The binder covered a broad surface of a LinC-like protein from Sphingomonadales: a beta strand, the loops near the start of the chain, and the largely nonpolar faces of the surrounding helices.

Target sequence: MRLDITDAASWAGAVEAAVGAFGKLTTLYNTAGIIHGAMIQDETLEGWSKMIAVNQTALFLGLKMVAPEIAKSGNGAILNISSLVSVICEPGLISYAATKSAVRAMTKVAALEYVGQGVRVNTIVPGGMKTPMQANVTPEQVEWYKAQIPMGDLGEPNDIAYGALYLLSDEAKYVTGTELFIDGGWSSAA

Starting minibinder, 63 residues: SFPMKKIDESDDYIVYKIETEYEDVVLVAVFPKNNPGVVVVILDDSEEEVLEDIKLLFSQGKF

A model of the two together, with the target as the first chain:
Amino acid sequence: MRLDITDAASWAGAVEAAVGAFGKLTTLYNTAGIIHGAMIQDETLEGWSKMIAVNQTALFLGLKMVAPEIAKSGNGAILNISSLVSVICEPGLISYAATKSAVRAMTKVAALEYVGQGVRVNTIVPGGMKTPMQANVTPEQVEWYKAQIPMGDLGEPNDIAYGALYLLSDEAKYVTGTELFIDGGWSSAA
Amino acid sequence: SFPMKKIDESDDYIVYKIETEYEDVVLVAVFPKNNPGVVVVILDDSEEEVLEDIKLLFSQGKF
């Protein structure tokens, strides 16, 4: 017997609980994702499948199971998180880049399918962010990243939050299917 | 077949743990009480900075 968070029944349980507790569901902010590195020749099918299951399949199931309930409100918003790696690729990130590219496409599809029901669907594309969990990032790599970024420094977590606040708010009522790059200018310089 | 268990509740949030078939990946659904109808899905082992980011979002926004 397999326990699987990417299972549609698991998402249905979460939706039912939320509607039971609050009477409505209007907003979904998908921030969950995993990352690991492997050169193509070192990537395993297990590592590949795990990345897809969490970053891509779970997001799809969230859209499938949550968006219809959000649509009942007539004024809903969904936000997904991609990565600049989907645009400015790096060796050793084949599975991660693939999943984060899929997030961008799934966002646009969902936006078009739900626009007539008052649901907006957007994505943020973060660049390099400061994080205390940098197990595989040396000081030399940090300096390399800073050198790529026109603003000259990595972003902070709150830099994403302000974009999310806008995109999920009614002030963004004309914004759907878009990608907001929060990357200190990196993608514009590449 | 997917177990969902309430693991925390405060004046501001209700938090459900979502276990995956991958033992080292656990997701968390966060429902802010002051923003009814909002759900945020994050990793269970999210860094403190990520949690602060989410708190900022909920404290400033009404979605």

All structures here were modelled, and every verdict on binding was a prediction from those models, not a measurement. Each candidate was made from the running best, initially the starting design, and compared with it.

The first candidate changed serine 1 to leucine, at a loop position with no stable target contact. In this binder, the mutation had no appreciable effect on predicted binding and was not kept. Leu1 lay against target Glu16 and Ala17, but a contact at a free chain end may have been worth little.

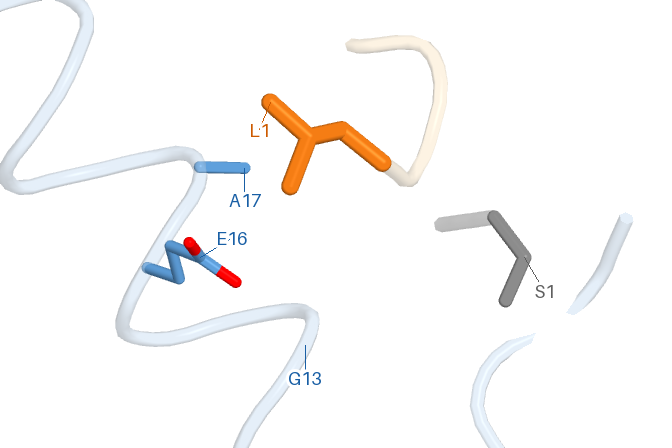
Serine 1 to leucine near target Gly13, Glu16 and Ala17, with the old binder overlaid on the new pose (old side chain gray, new orange, target blue). Here and below, any dashes link polar atoms that lie close in one sampled model; a bond that most other predictions lack is treated as absent in the text.

Next came aspartate 44 to glycine, in the binder's fourth strand, where the aspartate had no lasting contact. This seemed to help predicted binding greatly, and the candidate became the running best. Gly44 only grazed target Thr31 and Ala32, but binder Met4 and Ile18 gained contacts with target Ala17 and Ala14, and binder Gly37 formed a backbone hydrogen bond with target Lys24. Removing the charged side chain probably let the binder settle more closely.

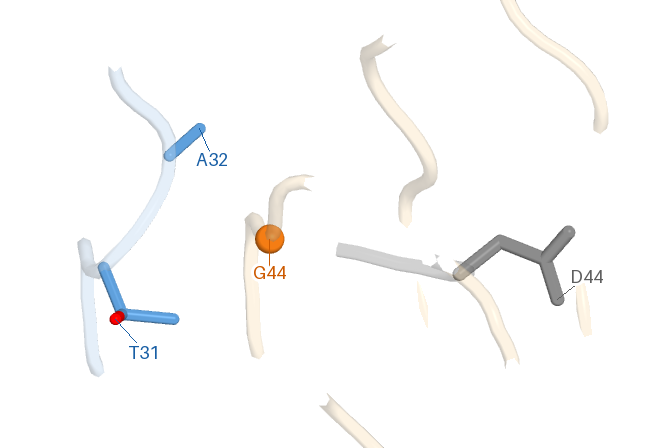
Aspartate 44 to glycine, overlaid beside target Thr31 and Ala32.

Valine 38 to threonine altered a loop residue resting on target Thr26. As far as modelled binding went, it was neutral and was not retained. Threonine kept the contact, presumably because it has nearly the same shape as valine.

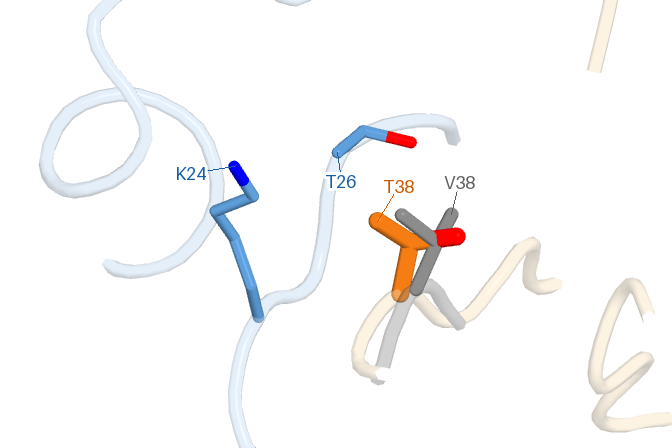
Valine 38 to threonine beside target Lys24 and Thr26.

Valine 39 to aspartate replaced a loop residue that touched target Leu25 and paired its backbone with Lys24 and Thr26. The mutation severely impaired predicted binding. Asp39 sat against target Phe22, Lys24 and Leu25, while binder Gly37, Val38 and Leu57 lost contacts. A carboxylate gives up water reluctantly, which likely made this greasy setting costly.

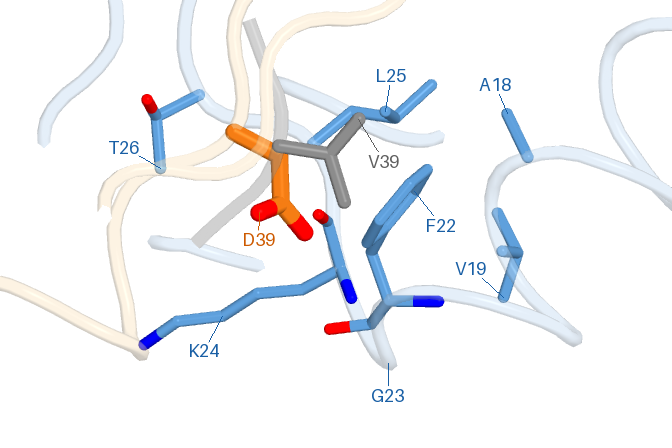
Valine 39 to aspartate among target Val19, Phe22, Lys24 and Leu25.

One candidate combined leucine 43 to serine with leucine 57 to methionine. Leu43, in the fourth strand, had packed against target Trp11 and Ala32, with backbone bonds to Tyr29, Thr31 and Ala32. Leu57, in the binder's helix, had touched target Tyr29, Ala164 and Leu165. The pair appeared to hurt computed binding badly. The binder shifted: Ser43 touched target Ala32 and bonded to Gly33 but lost the strand pairing, and Met57 held no steady contact. Lost hydrophobic anchoring was a plausible cause, though neither mutation could be blamed alone.

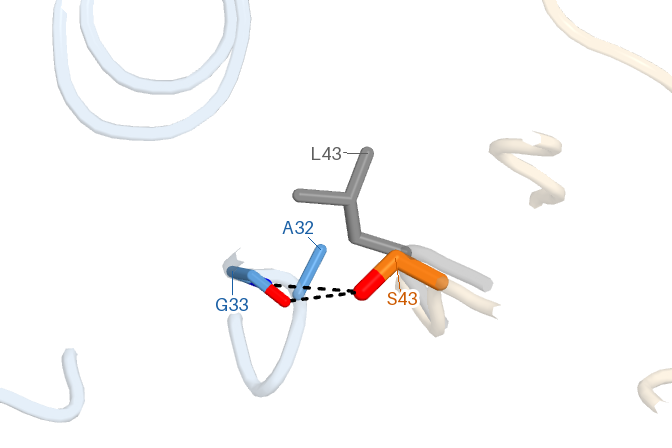
Leucine 43 to serine, overlaid beside target Ala32 and Gly33.

Valine 38 to leucine revisited the loop contact with target Thr26. For predicted binding, it was detrimental. Leu38 leaned on target Lys24 instead. Since threonine was tolerated, the site may have preferred a small, beta-branched side chain.

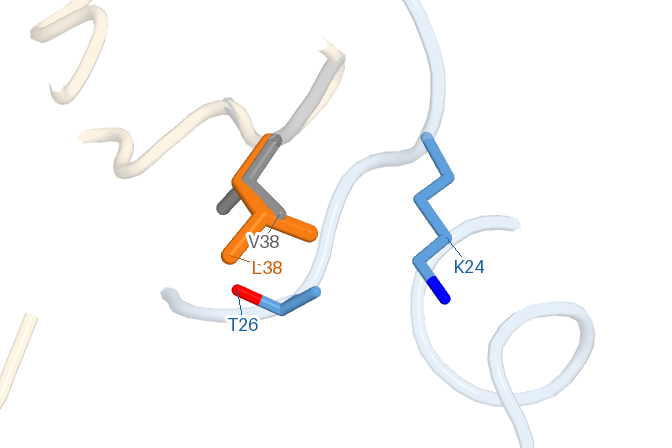
Valine 38 to leucine beside target Lys24 and Thr26.

Valine 41 to leucine came with glutamine 60 to glutamate. The strand valine had touched target Leu25 and Leu28 and paired with Tyr29 and Thr27, while the helical glutamine had touched target Leu165. Together they left predicted binding about the same, and neither was kept. Leu41 preserved the pairing and the contact with target Leu25, and Glu60 only brushed target Leu165. The intact strand pairing may have explained the tolerance.

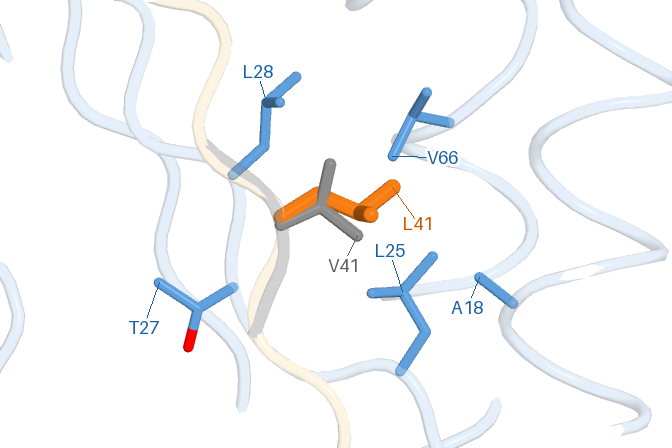
Valine 41 to leucine among target Leu25, Thr27 and Leu28.

Threonine 20 to tyrosine enlarged a loop residue that lay against target Leu3 and Ile5 and bonded through its backbone to Arg2. It seemed to hurt modelled binding greatly. Tyr20 retained only target Leu3, and binder Phe2 lost its hold on target Arg2, Leu3 and Ser10. The large ring probably crowded out the phenylalanine.

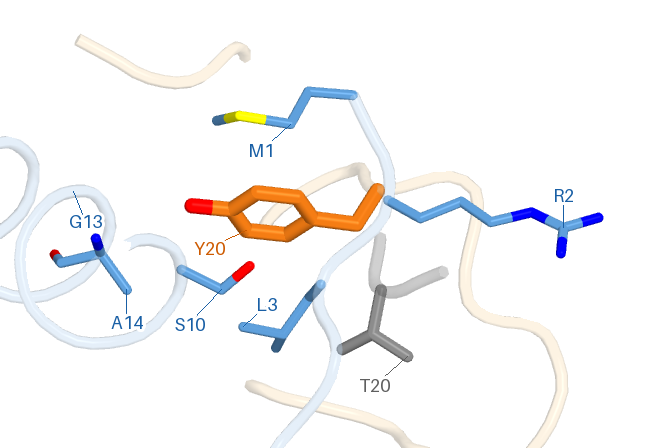
Threonine 20 to tyrosine, overlaid near target Arg2, Leu3 and Ser10.

Aspartate 45 to asparagine changed a loop residue that touched target Ala32 and hydrogen-bonded to the backbone of Gly33. In terms of predicted binding, it was beneficial, and it joined Gly44 in the running best. Asn45 made the same contacts, so these did not explain the gain. A neutral amide may simply have been easier to shield from water.

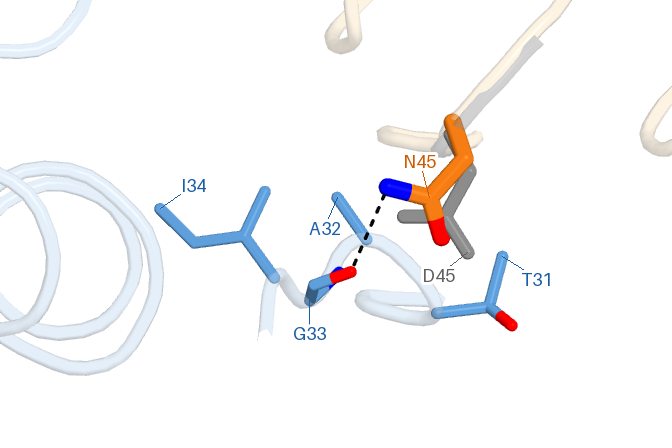
Aspartate 45 to asparagine beside target Ala32 and Gly33.

Isoleucine 42 to lysine replaced a strand residue lying on target Tyr29. The mutation sharply weakened computed binding. Lys42 still touched the tyrosine and added a hydrogen bond to target Thr31, while binder Leu57 lost target Ala164. The new bond apparently could not repay the exchange of a nonpolar, strand-favoring residue for a charged one.

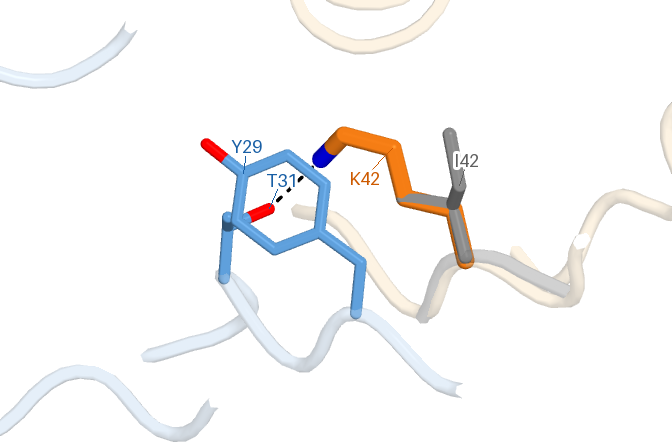
Isoleucine 42 to lysine beside target Tyr29 and Thr31.

Valine 40 to lysine, on the same strand, altered a contact with target Thr27. It seemed not to matter for predicted binding, and the running best stood. Lys40 still met that threonine, perhaps using its hydrocarbon stem while leaving its charge in water.

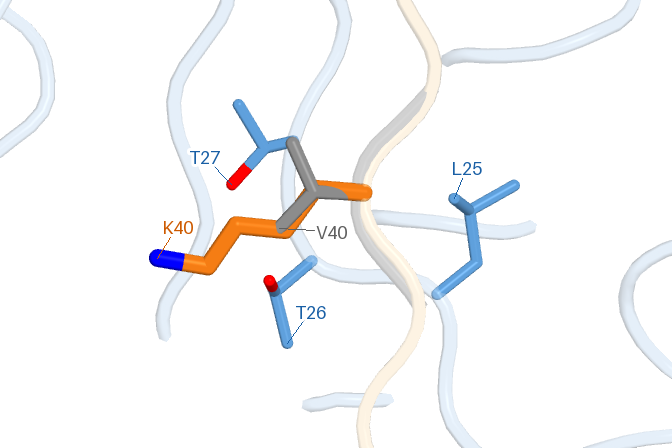
Valine 40 to lysine beside target Leu25, Thr26 and Thr27.

Valine 41 to arginine replaced the side chain lodged against target Leu25 and Leu28. As far as modelled binding went, it was highly detrimental. The binder moved, with Arg41 reaching target Trp11 and Asn30 and its backbone pairing sliding from target Thr27 and Tyr29 to Tyr29 and Thr31. A nonpolar site that had accepted leucine probably could not house a long, charged group.

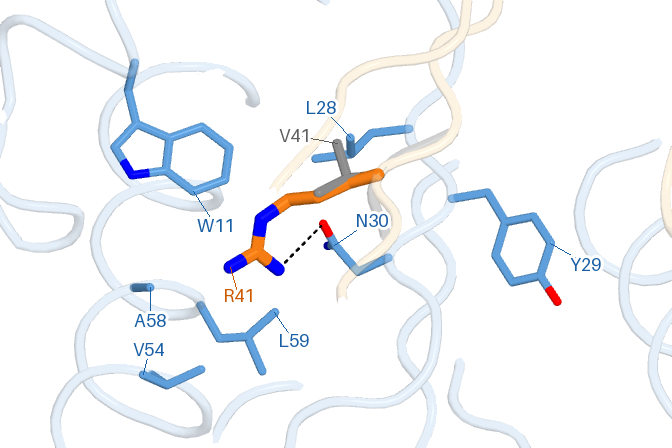
Valine 41 to arginine, overlaid among target Trp11, Leu28, Tyr29 and Asn30.

Glutamate 19 to aspartate was paired with leucine 43 to glutamate. Glu19, in a binder loop, had made a salt bridge with target Arg2 and a backbone bond with Leu3, while binder Leu43 had rested on target Trp11 and Ala32. Together the mutations greatly impaired predicted binding. The binder adopted a different pose, with Asp19 disengaged and Glu43 against target Ala32 and Gly33, its strand pairing gone. Losing the leucine was again a suspect, but its effect was not isolated.

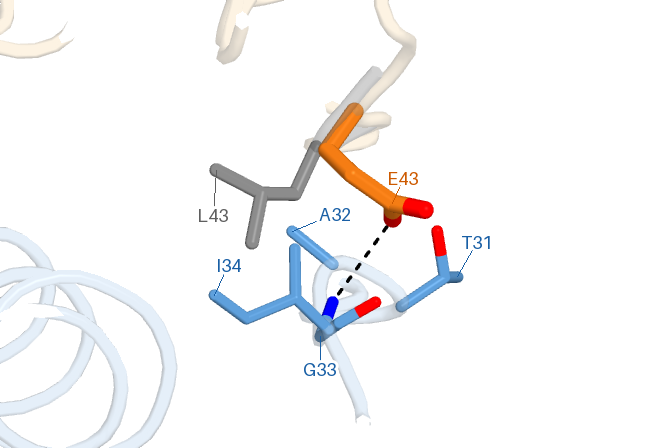
Leucine 43 to glutamate, overlaid beside target Ala32 and Gly33.

Valine 38 to threonine then recurred, now with Asn45 present and the valine still on target Thr26. It appeared to make little difference to computed binding and was set aside. The contact survived again, suggesting that shape mattered more than polarity here.

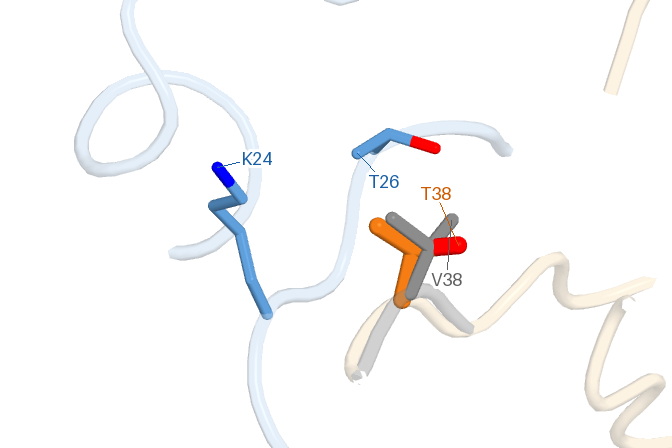
Valine 38 to threonine near target Lys24 and Thr26.

Another candidate combined valine 40 to lysine with leucine 57 to phenylalanine. The valine had touched target Thr27, and the leucine target Tyr29, Ala164 and Leu165. For predicted binding, the pair was beneficial, and both entered the running best. Those contacts persisted, Phe57 added target Ala161, and binder Gln60 and Phe63 gained contacts nearby. Because Lys40 alone had been neutral, the gain probably came from the aromatic ring filling this nonpolar patch more fully.

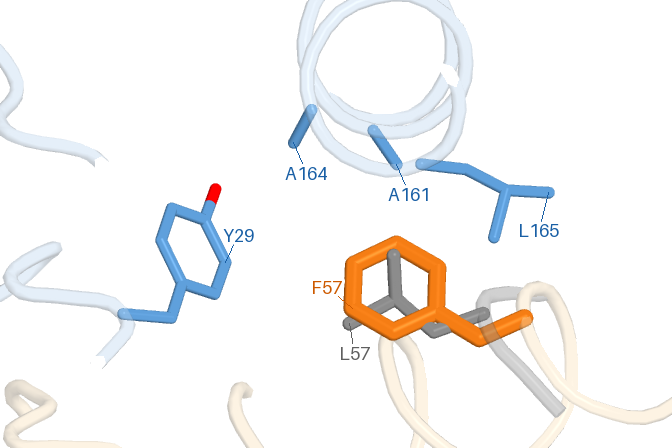
Leucine 57 to phenylalanine among target Tyr29, Ala161, Ala164 and Leu165.

Glutamate 19 to valine came with phenylalanine 63 to histidine. The glutamate had formed the salt bridge to target Arg2, and the terminal phenylalanine had covered target Thr27, Leu165 and Leu168. Introduced together, the mutations impaired modelled binding and were not kept. Binder Val19 held its backbone bond but lacked the salt bridge, and His63 touched only target Leu165. Either loss, or both, could have been responsible.

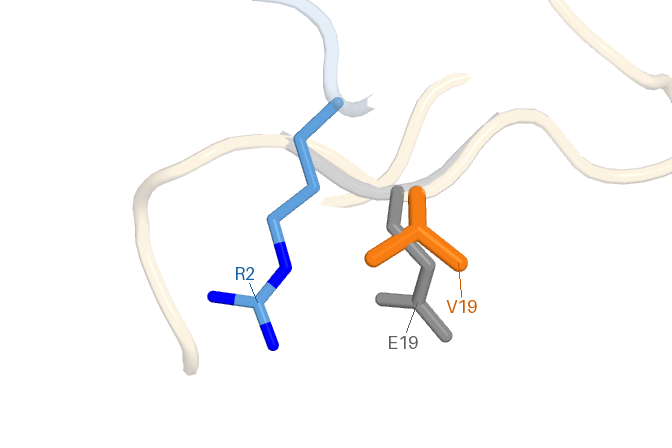
Glutamate 19 to valine beside target Arg2.

The best design overall carried valine 40 to lysine, aspartate 44 to glycine, aspartate 45 to asparagine and leucine 57 to phenylalanine. It was predicted to bind far better than the start, and its interface was modelled with confidence.

Final sequence: SFPMKKIDESDDYIVYKIETEYEDVVLVAVFPKNNPGVVKVILGNSEEEVLEDIKLFFSQGKF

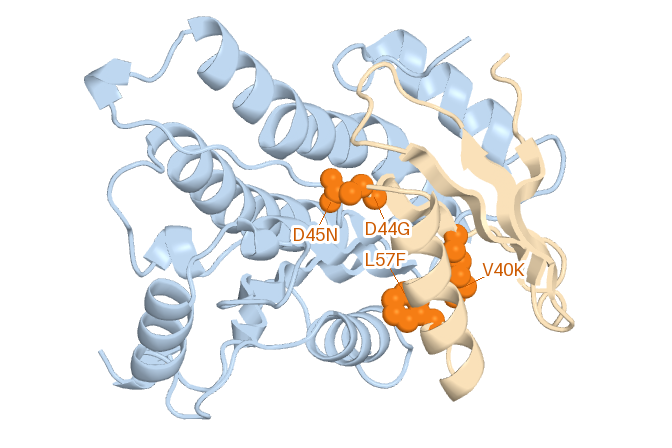
The whole final complex, with the target pale blue, the binder pale orange and the side chains that differ from the start as orange spheres.

The predictions favored a binder whose residues 37 to 43 paired, backbone to backbone, along target Lys24 to Ala32. That binder segment did best with nonpolar side chains at 39, 41, 42 and probably 43, and a small branched one at 38, while 40 tolerated lysine. Just beyond it, glycine at 44 and a neutral amide at 45 were preferred to aspartates. On one flank, binder Phe57 and Phe63 covered the nonpolar patch around target Leu165. On the other, binder Phe2, a compact Thr20 and probably the Glu19 salt bridge held the start of the target chain. The changes to avoid were charges at binder positions 39, 41 and 42, bulkier residues at 20 and 38 and, less certainly, polar replacements for Leu43.